The starting design is a 122-residue nanobody directed at an Impact N-terminal domain-containing protein from Bacillota. Its CDR3 lies alongside a target strand, pairing backbone to backbone as if extending a sheet.

Target sequence: MKLIKTNTIEIKKSKFLAYNYTITSQDEVKEILQNLKDEHKKARHIVYAYKLPNTAGKSDDKEPRGTAGLPLYNILELNNKENTLLVVVRYFGGTKLGAGPLTRAYKNAGISVLN

Starting nanobody: QVQLVESGGGSVQPGESLRLSCQASGRLSNFYAMAWYRQAPGKQRELVARISFSGNTKYGDSAWGRFTISRDNTRNTVYLQMTSLNVEDTAVYYCNGESLIPGDPDTTESYWGRGTQVTVSS

Folding the sequences together gives this model.
């Protein structure tokens, strides 16, 4: 596994920390996610999507269904990414985002680390 | 690690039938949906048939009542019965499973087989 790129965006005081990893297995996904959970113990959400040759996964991690993991997964699909994990760690800023703005925030965070 | 293995592909003439099988290495009850997709050269992968854990089915337009998806939980196998095959059905057929993670309702995983070739030619 290898960290490729990170970035942070802020929207209405919420911080979205994006990570792009190269991965070879689901075990590497589990290891990366555990390390990020240990690093970001106070984060509200650790959202992700990944693709491997024969397996994929995604998680909204307590965000509203389809607002977080699916946008990240769609980035991987549309850009023909394989062996890739996108993670976005969110710290809540005190202002709720609606479903549309939230979906766009996760999409923009994921795109910002794609290269 | 979950594996899906397709079998039953082959070469047939137009009008003939084939039955595809997909053997799962784990229990089918771990999947809330199983499906068959196909991909012809130069085309996008398309849904052929989907069956939910409860048995509800959905068919893609190309299947037009000619294909039937079924599942056998005791054998951990999903089937696609194909009848009245024509040359446009020539493709690689892929088995797909979608699973939930126990204790984590926000996470889904998707698994694909390597595919089985179906060739329809006279």
């Amino acid at each position: 596994m290898k960290l490729i790129k990170t970035n942070t965006i802020e929207i209405k005081k919420s911080k979205f920390l994006a990570y792009n990893y190269t991965i070879t297995s689901q075990d590497e996904v589990k290891e990366i996610l555990q390390n990020l959970k240990d690093e970001h113990k106070k984060a509200r959400h650790i959202v992700y999507a990944y693709k491997l040759p024969n397996t994929a996964g995604k998680s909204d991690d307590k965000e509203p269904r389809g607002t977080a993991g699916l946008p990240l997964y769609n980035i991987l699909e549309l850009n023909n990414k394989e062996n890739t994990l996108l993670v976005v760690v969110r710290y809540f800023g005190g202002t709720k985002l609606g479903a549309g703005p939230l979906t766009r925030a996760y999409k923009n965070a994921g795109i910002s680390v794609l290269n | 690690q979950v594996q899906l293995v397709e079998s039953g592909g082959g070469s047939v003439q137009p009008g003939e039938s084939l039955r595809l099988s997909c053997q799962a290495s784990g229990r089918l009850s771990n999947f809330y949906a199983m499906a068959w997709y196909r991909q012809a050269p130069g085309k996008q992968r398309e849904l052929v048939a989907r069956i939910s854990f409860s048995g509800n089915t959905k068919y893609g337009d190309s299947a037009w009542g000619r294909f039937t998806i079924s599942r056998d939980n005791t054998r951990n196998t999903v089937y696609l019965q194909m009848t009245s095959l024509n040359v446009e059905d020539t493709a690689v057929y892929y088995c797909n499973g979608e699973s939930l993670i126990p204790g984590d309702p926000d996470t889904t995983e998707s698994y694909w087989g390597r595919g089985t070739q179906v060739t329809v030619s006279s």

Numbering is sequential along each chain and follows no antibody scheme. Binder residues D106, T108 and S110 in CDR3, and W112 in the framework, form backbone hydrogen bonds with target D60, K58, A56 and N54, respectively. Between them, binder T107, E109 and Y111 hydrogen-bond to target S59, Y50 and Q26. All structures and binding effects here are computed, not measured. Every mutation is in the binder, and the starting design serves as the first lead.

## Variant 1: Y111F

Y111 hydrogen-bonds to target Q26 and rests against T55. The Y111F variant is predicted to bind less tightly than the current lead. It has no reliable pose, but since only a hydroxyl is removed, the bond to Q26 probably matters.

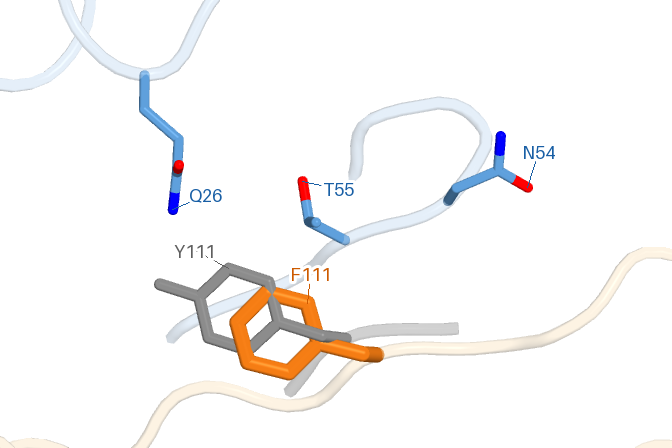
Y111F near target Q26, N54 and T55, with the old side chain gray, the new one orange and target residues blue. In every panel, a dashed line is a polar contact in that particular model; only those that persist from model to model count as bonds in the text.

## Variant 2: E109R/Y111K

Positive charges replace the residues that bond to target Y50 and Q26. Predicted association is strongly disfavored relative to the current lead. The new contacts are uncertain, and either mutation could be responsible.

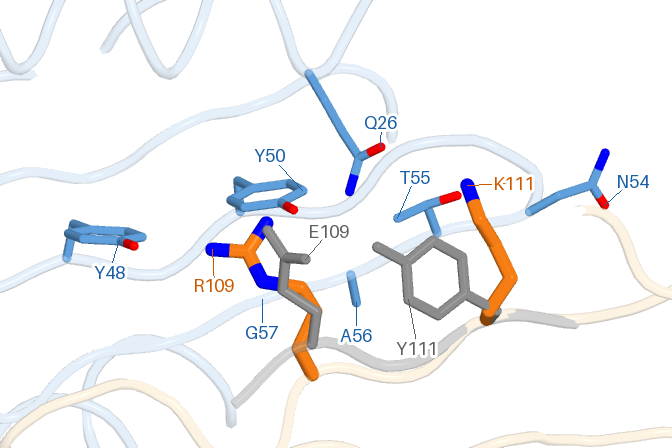
E109R/Y111K overlaid on the earlier pose, near target Q26, Y50 and T55.

## Variant 3: S110N

S110 pairs with target A56 through its backbone. As a result of S110N, predicted affinity falls sharply. No dependable pose emerges, and the contacts do not explain the loss, since asparagine could in principle keep that pairing.

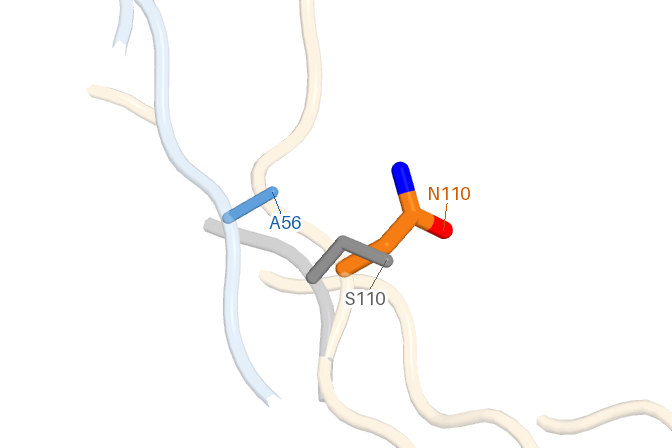
S110N overlaid on the earlier pose, beside target A56.

## Variant 4: D106N/Y111W

D106 bonds to the backbone of target D60 and K62 and sits near the like-charged D61, while Y111 contacts target Q26 and T55. Neutralizing one and enlarging the other gives a large predicted loss. The pose is unresolved, but any relief of charge repulsion appears to be outweighed.

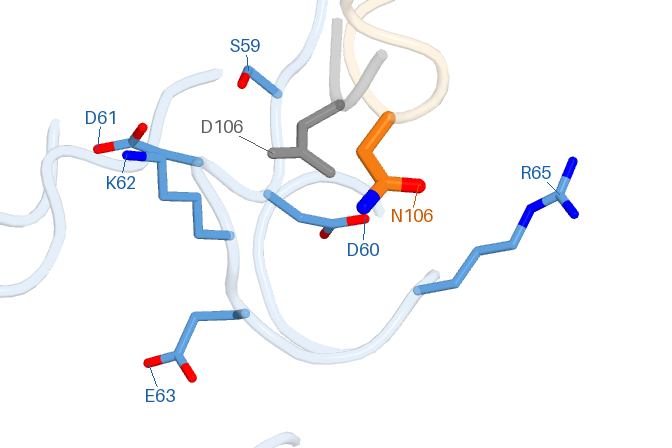
D106N beside target D60, D61 and K62.

## Variant 5: D106K/E109I

This pair reverses the charge beside target D61 and puts a hydrocarbon in place of the group bonding to target Y50. Affinity is expected to sink far below the current lead's. Isoleucine cannot make that bond, which may contribute, though there is no trustworthy pose to check.

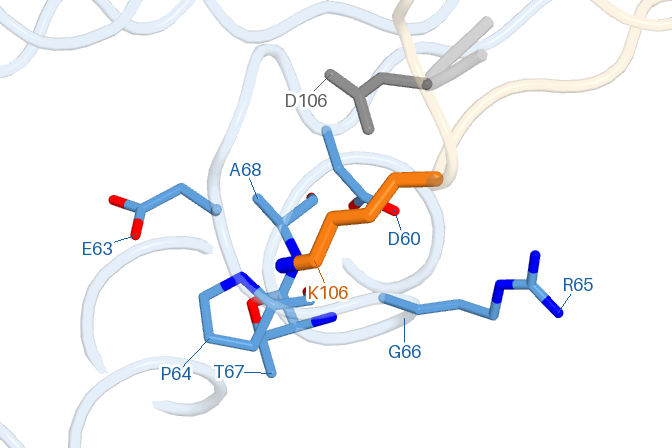
D106K overlaid on the earlier pose, near target D60, E63 and R65.

## Variant 6: Y111R

Arginine replaces the ring that meets target Q26 and T55. The variant is predicted to bind far less tightly, and its placement is uncertain. Together with Y111F, this suggests that the site favors both a flat ring and a well-placed polar tip.

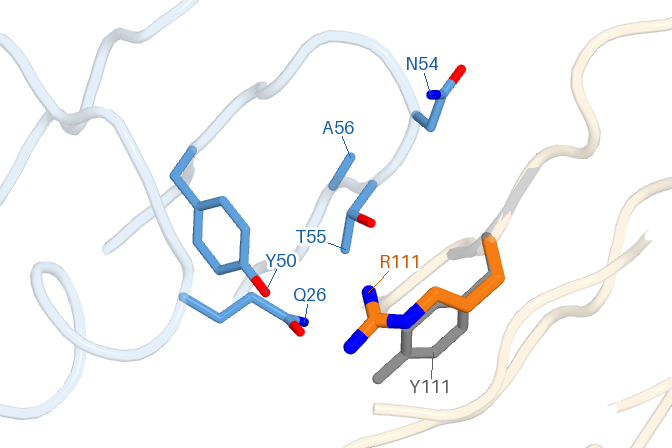
Y111R overlaid on the earlier pose, near target Q26 and T55.

## Variant 7: T108Q/E109K

T108 has a hydrogen bond to target K58 in addition to their backbone pairing, and E109 bonds to target Y50. Modelled association is heavily disfavored. No clear pose results; the longer glutamine or the reversed charge may disturb these polar contacts.

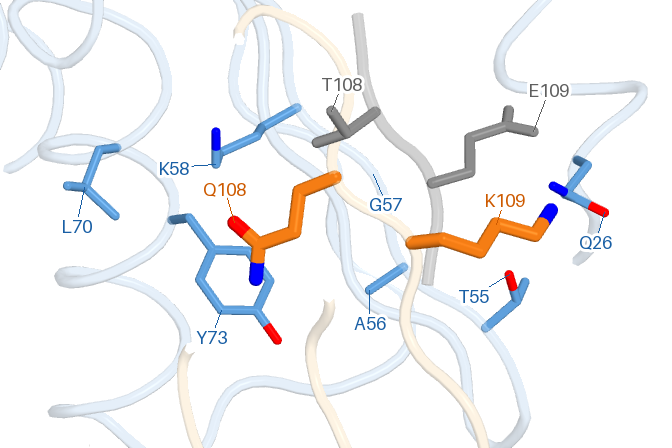
T108Q/E109K near target Q26, G57 and K58.

## Variant 8: D106S/Y111F

These mutations shorten the residue against target D60 and D61 and remove the hydroxyl facing target Q26. As a result, predicted affinity drops steeply. The contacts cannot be assigned, but the loss exceeds that of Y111F alone, suggesting that serine adds a cost here.

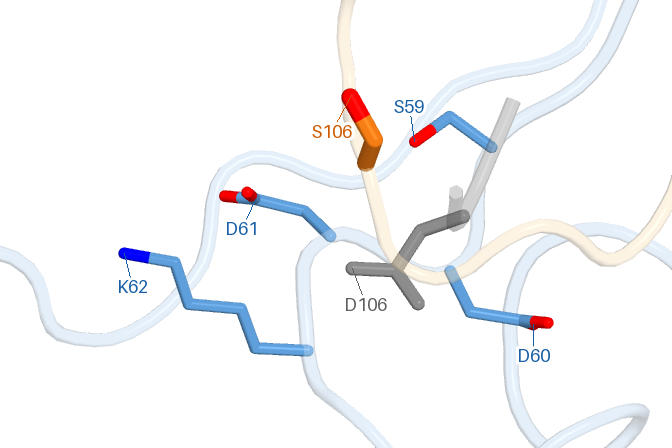
D106S beside target S59, D60, D61 and K62.

## Variant 9: T107G

T107 leans on target S59 and hydrogen-bonds to it. Removing its side chain gives a predicted affinity gain, and T107G becomes the current lead.

G107 only grazes target K58 and S59, but binder D104 now bonds to S59. Glycine may supply the room or flexibility for the loop to settle differently. A residue that makes a contact can still be worth replacing when a neighbor can take over.

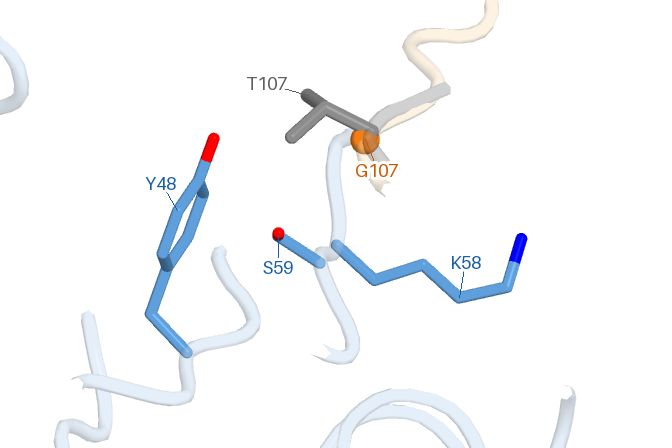
T107G near target Y48, K58 and S59.

## Variant 10: I101P/Y111F

In the current lead, I101 brushes target Y48 and K58, while Y111 lies against target Q26 and T55 and bonds to Q26. With both mutated, computed affinity falls below the lead's.

P101 stays marginally in touch with Y48. F111 keeps the packing but loses the hydrogen bond, and binder E109 loses its bond to target Y50. This again points toward the hydroxyl, although proline may also contribute.

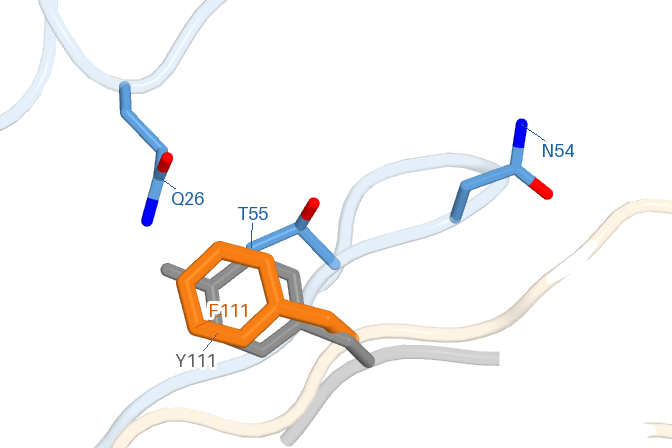
Y111F beside target Q26, N54 and T55.

## Variant 11: D106Y

D106 still sits by the acidic target D61 and bonds to the K62 backbone. The D106Y variant is predicted to bind about as tightly as the current lead and is not carried forward.

Tyrosine keeps the backbone pairing with target D60 and lies against D61 and K62. New packing and reduced repulsion plausibly offset the lost bond to K62.

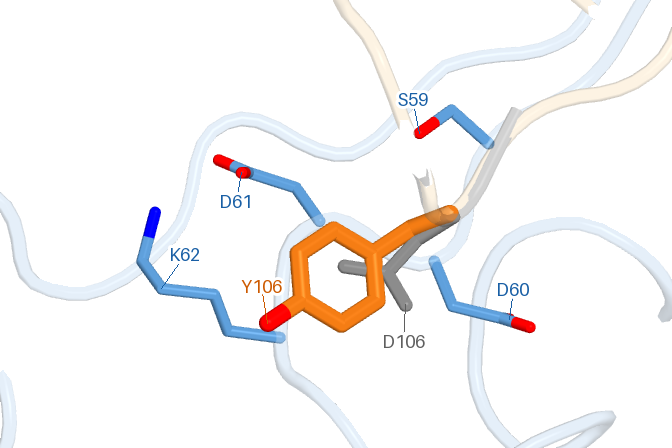
D106Y beside target D60, D61 and K62.

## Variant 12: E109Q/S110E

In the current lead, E109 bonds to both target Q26 and Y50, while S110 only pairs with the target A56 backbone. For the double mutant, predicted association is favored, making T107G/E109Q/S110E the current lead.

Q109 keeps both bonds, so they apparently need no charge. E110 retains the A56 pairing, adds a backbone bond to target T55 and hydrogen-bonds to Y73 on a target helix. Elsewhere, binder I101 settles against target Y48, while D106 loses its pairing and packing with target D60. Glutamate's reach to Y73 is a plausible source of the gain, but neither mutation is tested alone.

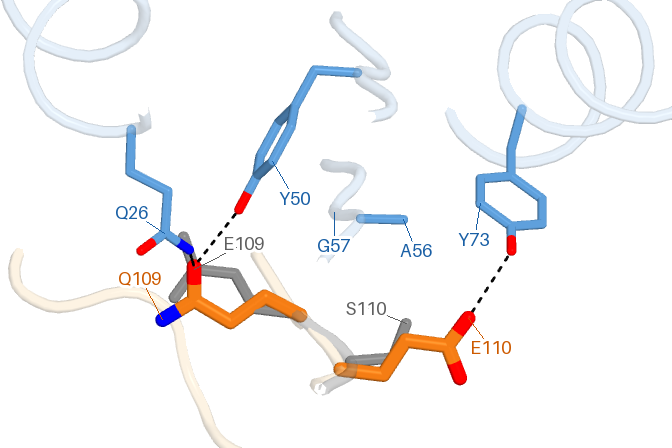
E109Q/S110E with target Q26, Y50, A56 and Y73.

## Variant 13: D104S/Y111K

D104 now bonds to target Y48 and S59, and Y111 still engages target Q26 and T55. Replacing both lowers predicted affinity greatly and leaves the pose undetermined. Serine may be too short to bridge those partners, and lysine lacks tyrosine's ring, but their effects cannot be separated.

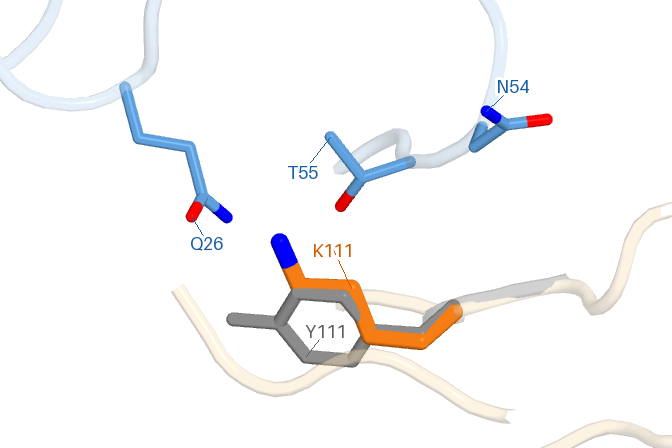
Y111K overlaid on the earlier pose, near target Q26, N54 and T55.

## Variant 14: D106E

In the current lead, D106 bonds through its backbone to target S59, touches D61 and bonds to the K62 backbone. Lengthening it by one carbon gives a predicted loss.

E106 keeps the K62 bond and rests against that residue, but gives up S59 and D61. Since the charge is unchanged, geometry is the likely cause.

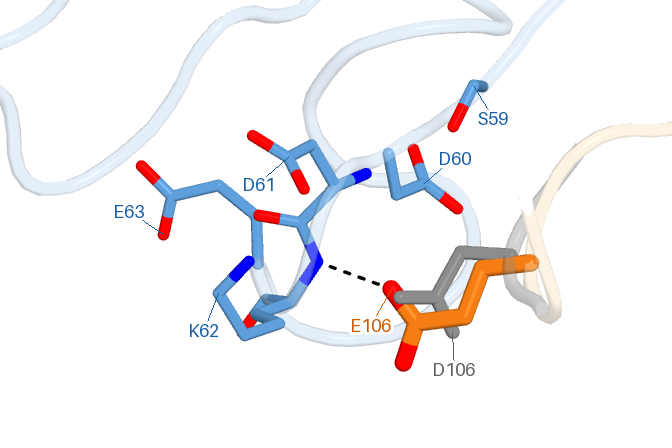
D106E near target S59, D61 and K62.

## Variant 15: I101T/T108K

I101 rests on target Y48, and T108 bonds to target K58. Affinity is expected to fall far below the current lead's. No reliable pose shows why, but lysine could repel K58, and threonine offers Y48 less hydrophobic surface.

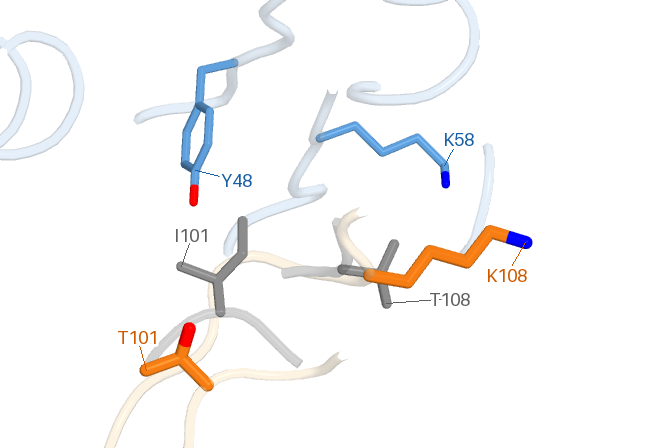
I101T/T108K overlaid on the earlier pose, beside target Y48 and K58.

## Variant 16: D106G/T108F

D106 contacts target S59, D61 and K62, while T108 holds target K58. The variant is predicted to bind much less tightly and cannot be placed with confidence. Glycine may loosen the loop, or the bulky ring may fit poorly where threonine made a polar contact.

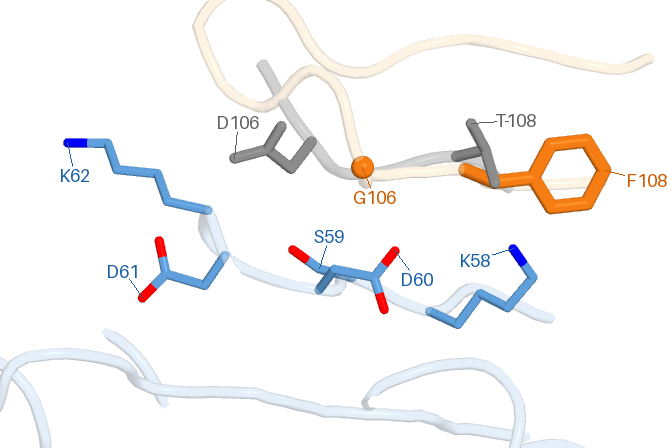
D106G/T108F near target K58, S59, D61 and K62.

## Variant 17: Q109T/E110M

Q109 bridges target Q26 and Y50, and E110 bonds to target Y73. Predicted association is strongly disfavored relative to the current lead.

T109, probably too short, makes neither bond. M110 keeps the backbone pairing and nestles against target A56, K58 and Y73, but loses the bonds to T55 and Y73. Binder D106 regains target D60, yet I101's packing and D104's bond with target Y48 disappear, as does Y111's bond to Q26. Added packing seems unable to replace this polar network.

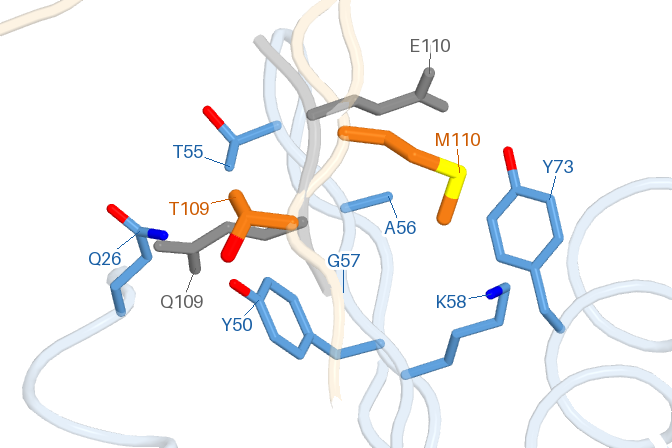
Q109T/E110M with target Q26, Y50, K58 and Y73.

## The final design

The best design is T107G/E109Q/S110E, with a confidently modelled interface and predicted binding far better than the start's.

Final sequence: QVQLVESGGGSVQPGESLRLSCQASGRLSNFYAMAWYRQAPGKQRELVARISFSGNTKYGDSAWGRFTISRDNTRNTVYLQMTSLNVEDTAVYYCNGESLIPGDPDGTQEYWGRGTQVTVSS

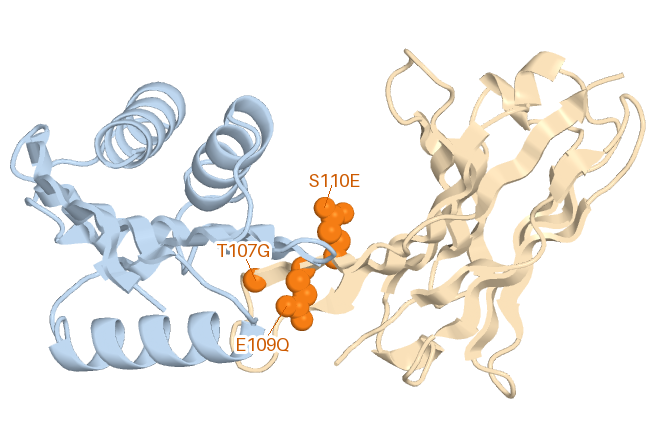
The final complex, with the target pale blue, the binder pale orange and side chains that differ from the start as orange spheres.

## What this target wants

The predictions favor a binder whose backbone at 108, 110 and 112 pairs with target K58, A56 and N54, supported by polar side chains of the right reach. These are threonine at 108 for target K58, glutamine or glutamate at 109 for Q26 and Y50, glutamate at 110 for Y73, and tyrosine at 111 for Q26 and T55. Earlier in the loop, they favor glycine at 107, with D104 bonding to target Y48 and S59 and I101 resting on Y48. Position 106 suits aspartate, though tyrosine performs comparably in the T107G background.

Single mutations argue against phenylalanine or arginine at 111, asparagine at 110 and glutamate at 106. With less certainty, since they come only in pairs, the predictions also discourage positive charges at 108 or 109, bulk at 108, and trading the hydrogen bonds at 109 and 110 for hydrophobic contact.